# Side-chain replacements in a nanobody against a DUF695 protein

The target was a DUF695 domain-containing protein from Flavobacteriaceae.

Target sequence: MEWLTTQTEYEGLPLYLRIPNYKNIWEYKSRYPELISITHEFESTKDNGLPTSGYNKSLMDFDFDVVNIFQGENSGIIFLVETYGGERNYWFYGEDSKAISKLFNELKSKYPDKKIKLDCQNNSDWSFIKDYPVQLYKNQ

Starting nanobody sequence: QLQLVESGGGLVQAGGSLRLSCTASGSTSIWGWFRQGPGKEREFVAVIFWRSDRTYYVDSVKGRFTISRDNAKNTLYLQMNSLKSEDTAVYYCAARGPMSPRYAYWGKGTRVTVSS

The two are predicted to dock like this:
Amino acid sequence: MEWLTTQTEYEGLPLYLRIPNYKNIWEYKSRYPELISITHEFESTKDNGLPTSGYNKSLMDFDFDVVNIFQGENSGIIFLVETYGGERNYWFYGEDSKAISKLFNELKSKYPDKKIKLDCQNNSDWSFIKDYPVQLYKNQ
Amino acid sequence: QLQLVESGGGLVQAGGSLRLSCTASGSTSIWGWFRQGPGKEREFVAVIFWRSDRTYYVDSVKGRFTISRDNAKNTLYLQMNSLKSEDTAVYYCAARGPMSPRYAYWGKGTRVTVSS
Repeated sequence: MEWLTTQTEYEGLPLYLRIPNYKNIWEYKSRYPELISITHEFESTKDNGLPTSGYNKSLMDFDFDVVNIFQGENSGIIFLVETYGGERNYWFYGEDSKAISKLFNELKSKYPDKKIKLDCQNNSDWSFIKDYPVQLYKNQ
Repeated sequence: QLQLVESGGGLVQAGGSLRLSCTASGSTSIWGWFRQGPGKEREFVAVIFWRSDRTYYVDSVKGRFTISRDNAKNTLYLQMNSLKSEDTAVYYCAARGPMSPRYAYWGKGTRVTVSS
């Protein structure tokens, strides 16, 4: 899968985005009504909230595992990785909060030193993507 | 649903101090102060991140302004010291909710006037 990257400024801080380049992400909308975030709080940041270069490099294996948390299961998709204000937010749509809660606990067990949090909310209209301050995907 | 109410604005002489307050009706994940001066676009002033308590400031206020919060009172503060005429603006409290794509919640603003 090809990924698009962009860097901009949002409300005074740099905003760094990685966006999977789906051919048609909207085909998943009816299957995945649950908005899911996994938030990782950085240990080492620059003054602008971006991670320091060496620290960011150390996150490679962790980043891969978070991005692919649904791999081998047909229960959700990743649509955005957001780096902003000393945090990295991994945004997914999934079928429910139960499947992701189990996978998240496994992630915590593998990386006990990482400060991570899971949040879930129903968002069946996919308004999060529409309301994001940078256009992530072409409108349906 | 999240409501933000600012207070503490007023008239102050250059070199003086003010403390702004913002009370929230619910949870925030990122909480900050913005301002709009006469004839200018709204600009970022300071922000605090809920989980880390990390703070960020626009360069023009570093060393003079301090953002802080009191979780028991669900209140955000901006301590403004060594005020300059350039700090004259309407100050807005704004927040992102935990699952929000943007700063979706804004107060009505509180006016700060710095006289020479």

All complexes were modelled, and the binding outcomes are predictions rather than measurements.

## 1. F49Y/S52T/R102Q

For predicted binding, F49Y/S52T/R102Q was very harmful. In the starting nanobody (numbered sequentially, not by an antibody scheme), Phe49 lay against target Leu13, Tyr84 and Gly85, and Ser52 against target Glu41. Binder Arg102 hydrogen-bonded to the backbone of target Asp131 and Tyr132 and leaned on Pro133.

The variant could not be placed reliably, leaving no new contacts to inspect. The added hydroxyl at 49 or methyl at 52 may have crowded the interface, but the replacements were not separated. The starting design remained the parent.

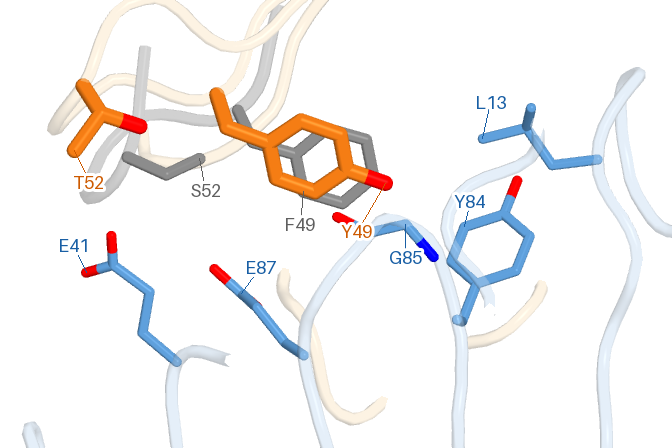
F49Y and S52T laid onto the parent's pose, with old side chains gray, new ones orange, and target Leu13, Glu41, Tyr84, Gly85 and Glu87 blue. Throughout, dashed lines are the polar contacts of just the one model drawn; the text follows the consensus of the predictions, so the two can differ.

## 2. I30L/M99L

When I30L/M99L was introduced, the computed verdict was severe impairment. In the parent, Ile30 rested on target Tyr84, while Met99 reached across target Leu35, Ile36, Ser37, Trp91, Asp119, Cys120 and Gln121.

No trustworthy complex emerged for the variant. Both replacements preserved hydrophobic character, which suggested a problem of shape: leucine moves the branch point of isoleucine and puts a fork where methionine has none. Neither was kept.

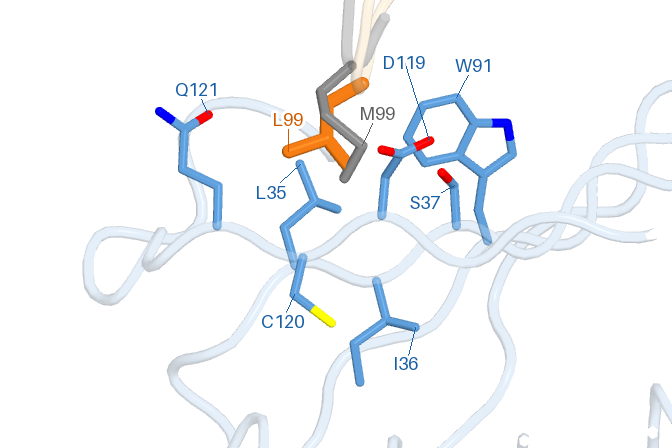
M99L among target Leu35, Ile36, Ser37, Trp91, Asp119, Cys120 and Gln121.

## 3. S29R/P98I/R102G

S29R/P98I/R102G was flagged in the prediction as probably tighter than the parent. Binder Ser29 had no lasting partner, whereas Arg29 hydrogen-bonded to target Ser37, Thr39 and Asn89 and formed a salt bridge with Glu87. A long, cationic hydrogen-bond donor is a natural match for such a polar, acidic surface. Binder Ile98 settled against target Asp119, where proline had only grazed Trp91.

Binder Gly102 gave up the arginine's hydrogen bonds and merely brushed target Tyr10 and Pro133, so those bonds were apparently dispensable here. All three replacements passed into the new parent.

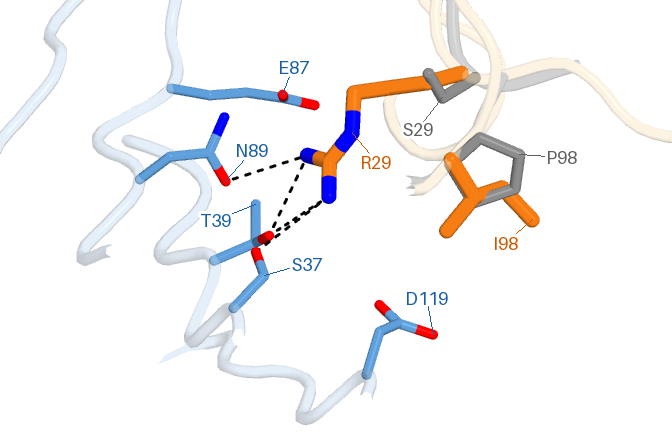
S29R and P98I with target Ser37, Thr39, Glu87, Asn89 and Asp119.

## 4. R29G/Y56W

According to the model, R29G/Y56W likely diminished binding a great deal. Glycine erased the polar network of binder Arg29. Binder Tyr56 had fitted against target Leu13, Asn48, Gly49 and Gly85, hydrogen-bonding to the Gly85 backbone, but the bulkier tryptophan only skimmed Lys46 and Gly85.

Other contacts changed too. Binder Ile30 left target Tyr84, binder Phe44 traded target Glu11 and Gly12 for Leu13, and binder Phe49 and Ser52 made new interactions with target Glu41. Either replacement could have accounted for the decline, and the parent stood.

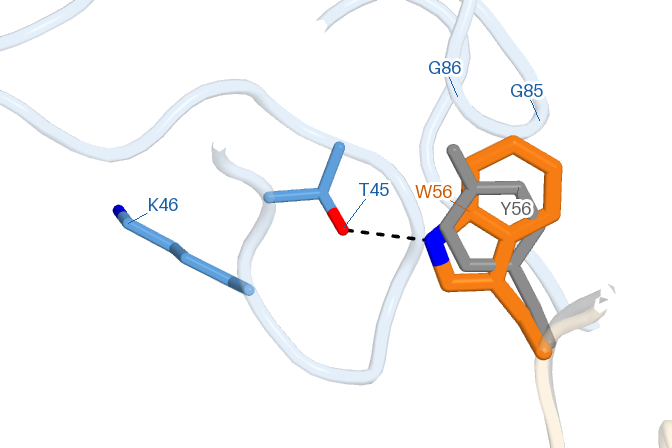
Y56W, with the parent laid onto the new pose, near target Thr45, Lys46, Gly85 and Gly86.

## 5. R51Q/G102A

For binding as modelled, R51Q/G102A was highly detrimental. Binder Arg51 had lain against the like-charged target Lys117, but it also hydrogen-bonded to Thr39 and formed a salt bridge with Asp119. Binder Gly102 had hardly engaged the target.

The variant had no dependable binding geometry. Neutral glutamine cannot form a salt bridge, which offered a plausible explanation, although alanine might also have restricted the backbone at 102. The parent was retained.

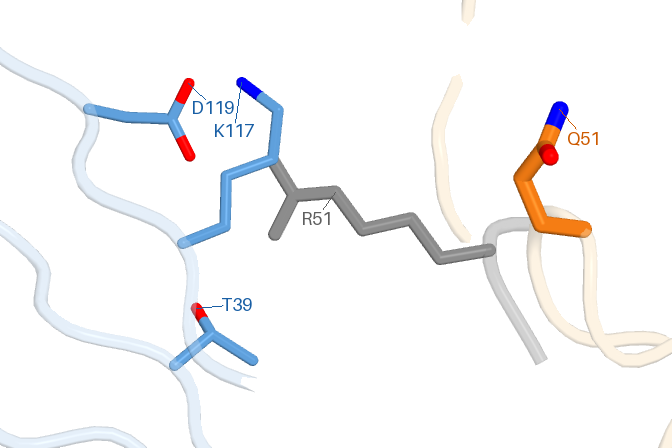
R51Q laid onto the parent's pose beside target Thr39, Lys117 and Asp119.

## 6. W31M/I98P/M99L

With W31M/I98P/M99L in place, the predicted verdict was improvement. Binder position 31 made no persistent target contact before or after, and Pro98 lay against target Asp119 as isoleucine had. Binder Leu99 occupied the methionine's site but no longer reached target Ile36 and Ser37. Meanwhile, binder Arg29 exchanged its hydrogen bonds for a salt bridge with target Glu82.

These contacts did not readily explain the gain. Leucine was evidently tolerable at 99 in this setting, which cast some suspicion on I30L in variant 2. The new sequence became the parent.

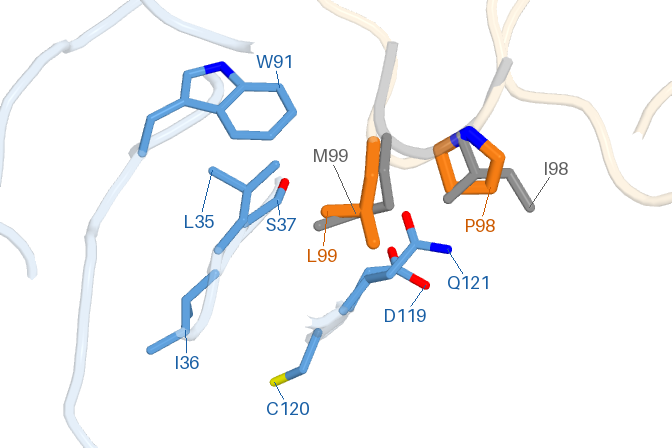
M99L and I98P with target Leu35, Ile36, Ser37, Trp91 and Asp119 through Gln121.

## 7. M31W/P98E/P101F

The model flagged M31W/P98E/P101F as probably much looser than the parent. Binder Pro101 had sat against target Phe128, Asp131 and Tyr132. Phenylalanine instead met target Tyr10, Leu15, Glu82, Tyr132 and Pro133, and the nanobody shifted. Binder Glu98 paired with target Lys117 but brought a negative charge close to Asp119, while binder Trp31 still lacked a stable partner.

Binder Arg29 gained target Thr39 but lost Glu82, and binder Arg96 gained a salt bridge with target Glu87. Binder Ile30 and Phe44 came away from target Tyr84 and Glu11, respectively. The large ring may have levered the interface out of register, and the variant was dropped.

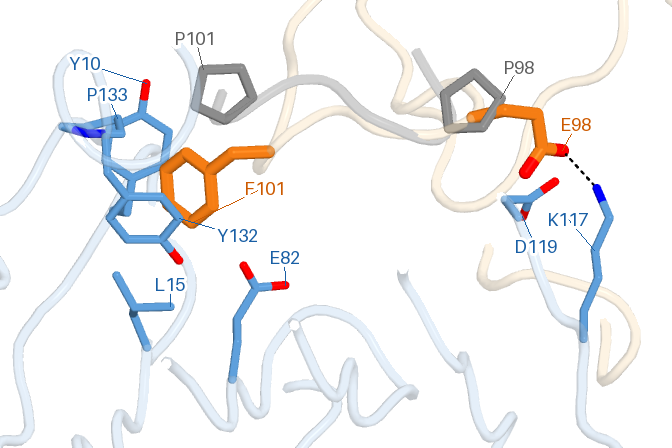
P101F and P98E with target Tyr10, Leu15, Glu82, Lys117, Asp119, Tyr132 and Pro133.

## 8. P98I/L99M

By the model's account, P98I/L99M likely enhanced binding. Binder Ile98 kept the contact with target Asp119, and Met99 recovered target Ile36 and Ser37, consistent with an unbranched chain reaching further than leucine. Binder Arg29 regained its hydrogen bonds to target Ser37, Thr39 and Asn89 while losing its salt bridges to Glu82 and Glu87.

This variant became the parent. It differed from variant 3 only by W31M, so the successive gains implied that methionine was preferable at 31, perhaps through an indirect effect on the binder's own loop.

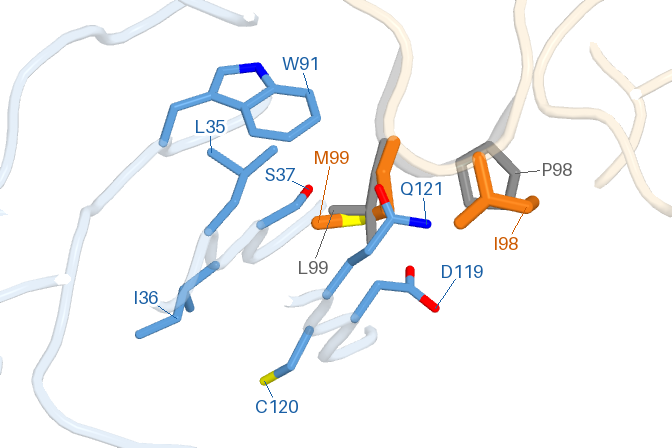
L99M and P98I against target Leu35, Ile36, Ser37, Trp91 and Asp119 through Gln121.

## 9. F49M/P101V

For expected binding, F49M/P101V was very damaging. Binder Phe49 had covered target Leu13, Tyr84, Gly85 and Glu87, but methionine retained only Gly85. Binder Val101 preserved the proline's contacts with target Phe128, Asp131 and Tyr132.

The visible loss therefore pointed to the broad aromatic face at 49, though giving up proline's rigidity could also have mattered. The parent was unchanged.

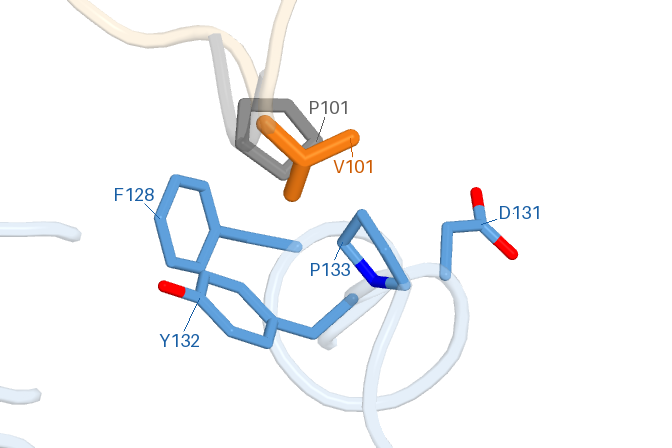
P101V beside target Phe128, Asp131, Tyr132 and Pro133.

## 10. R29Y/F49I/Y103W

Once R29Y/F49I/Y103W was introduced, the modelled verdict was substantial impairment. Binder Tyr29 hydrogen-bonded to target Glu87 and Asn89 but lacked the arginine's contacts with Ser37, Thr39 and Trp91. Binder Ile49, like methionine before it, reached only target Gly85, suggesting that hydrophobicity alone could not stand in for the ring.

Binder Trp103 kept the tyrosine's contacts with target Tyr10 and Glu11, including the backbone hydrogen bond to Tyr10. New contacts from binder Arg51 to target Thr39 and binder Tyr56 to target Asp47 did not compensate, and the parent stayed.

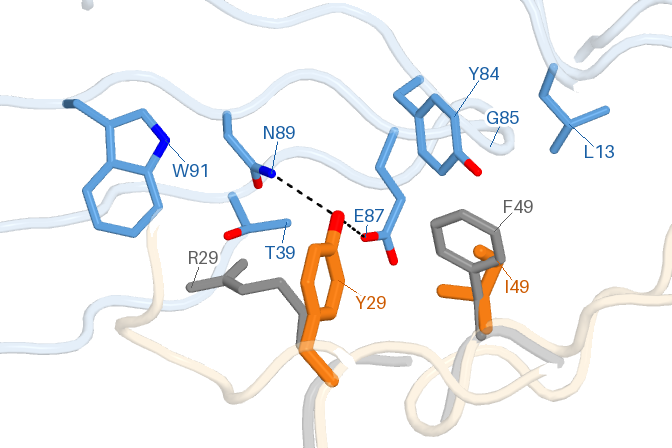
R29Y and F49I with target Leu13, Thr39, Tyr84, Gly85, Glu87, Asn89 and Trp91.

## 11. I98R/M99S/P101I

I98R/M99S/P101I was flagged as probably far weaker in predicted binding than the parent. Binder Ile98, Met99 and Pro101 had formed a nonpolar stretch running from the target strands around Asp119 and Trp91 to the helix bearing Phe128.

The variant found no convincing placement. Serine is too short and polar to fill the methionine's site, but the added charge at 98 and the missing proline may have contributed as well. Nothing was carried forward.

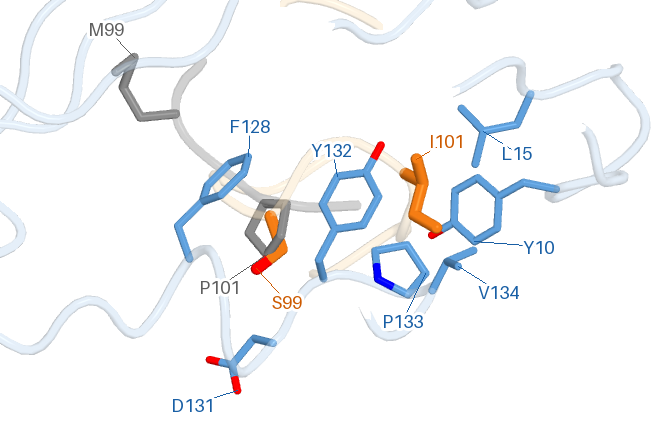
M99S and P101I laid onto the parent's pose, with target Tyr10, Leu15, Phe128 and Asp131 through Val134.

## 12. R51N/Y56K/P101Y

The model indicated that R51N/Y56K/P101Y likely weakened binding sharply. In the parent, Arg51 paired with target Asp119, Tyr56 bonded to the target Gly85 backbone, and Pro101 nestled against target Phe128, Asp131 and Tyr132.

The new complex was too uncertain to interpret. Chemically, the variant removed a charge at 51, removed a ring at 56 and again put a large aromatic at 101, any of which might have hurt. It was set aside.

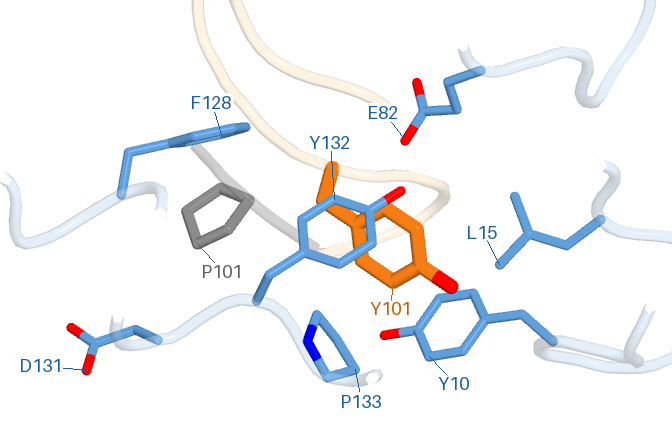
P101Y with target Tyr10, Leu15, Glu82, Phe128, Asp131, Tyr132 and Pro133.

## 13. S52N/R54Y

For computed binding, S52N/R54Y was strongly unfavorable. Binder Arg54 had hydrogen-bonded to target Thr45 and the Phe42 backbone. Tyrosine instead lay against target Leu13, Asp47, Gly49 and Gly85, bonding to the Asp47 backbone. Binder Asn52 stayed on target Glu41 and added a hydrogen bond to the Gly85 backbone.

At the same time, binder Tyr56 lost its hold on target Gly85, and binder Phe49 lost target Glu87. The newcomers seemed to compete for a surface their neighbors already served, and the parent was kept.

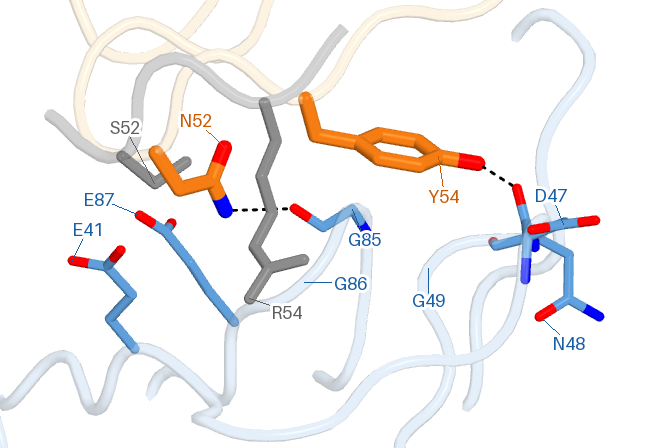
R54Y and S52N near target Glu41, Asp47 through Gly49, and Gly85 through Glu87.

## 14. R29K/I98P/M99F

On introducing R29K/I98P/M99F, the predicted verdict was impairment. Binder Lys29 kept hydrogen bonds to target Thr39 and Asn89 but missed Ser37 and Trp91, which arginine had reached. Binder Pro98 left target Asp119 and only glanced off Trp91. Binder Phe99 held target Leu35 and Asp119 through Gln121 but lost Ile36, Ser37 and Trp91.

Binder Arg51 also lost its salt bridge with target Asp119, along with its close approach to the charge of Lys117. The partial preservation of contacts may explain why this decline was milder than the earlier ones. The variant was not adopted.

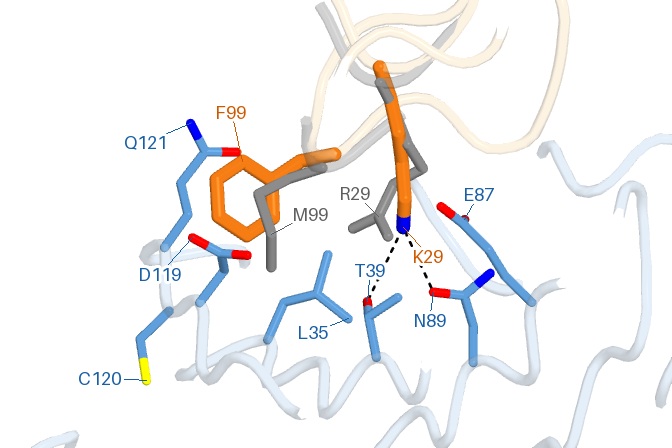
M99F and R29K with target Leu35, Thr39, Glu87, Asn89 and Asp119 through Gln121.

## 15. I98E/M99G

Going by the model, I98E/M99G likely reduced binding greatly. Binder Ile98 had rested on target Asp119, where glutamate would be expected to meet repulsion, and glycine removed the whole side chain with which binder Met99 had spanned the target strands. No reliable pose was obtained, so both explanations remained inferences. The parent held.

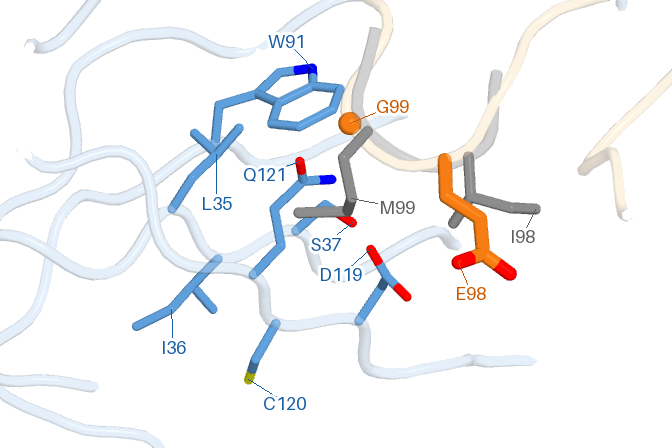
M99G and I98E with target Leu35, Ile36, Ser37, Trp91 and Asp119 through Gln121.

## The best design and what the target favored

Variant 8 was the best overall. It carried S29R/W31M/P98I/R102G relative to the start, ranked far above it in predicted binding, and had a confidently modelled interface.

Final nanobody sequence: QLQLVESGGGLVQAGGSLRLSCTASGSTRIMGWFRQGPGKEREFVAVIFWRSDRTYYVDSVKGRFTISRDNAKNTLYLQMNSLKSEDTAVYYCAARGIMSPGYAYWGKGTRVTVSS

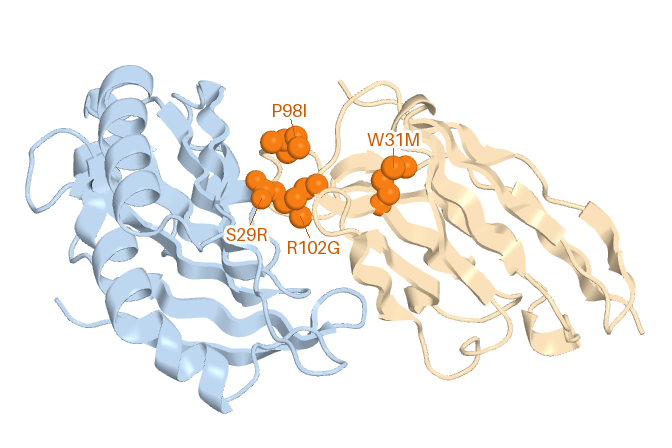
The whole final complex, with the target pale blue, the binder pale orange, and side chains that differ from the start as orange spheres.

Against the target's strands, the predictions favored a long, flexible hydrophobe at binder position 99, ideally methionine, for the patch around target Leu35, Trp91 and Cys120, with nonpolar Ile98 beside it. They favored binder Arg29 for hydrogen bonds to target Ser37, Thr39 and Asn89, and binder Arg51 opposite target Asp119. Around target Leu13 and Gly85, they preferred the binder's aromatic Phe49 and Tyr56, with a small Ser52 and an Arg54 directed toward target Thr45, leaving those rings room.

Every improved design also kept binder Ile30 and Pro101, which in the final complex met target Tyr84 and the Phe128 helix. Binder Phe34, Arg42, Phe44 and Tyr103 surrounded target Glu11, and binder Arg96 paired with target Glu82, though none was tested alone. Binder Met31 was preferred to tryptophan without any stable target contact, and position 102 did not need arginine.

Because replacements came in groups, the cautions are inferences. On the binder, the predictions argued against tiny or polar residues at 99, glutamate at 98, aliphatic substitutes at 49, large rings at 101, and new contacts that displace Tyr56.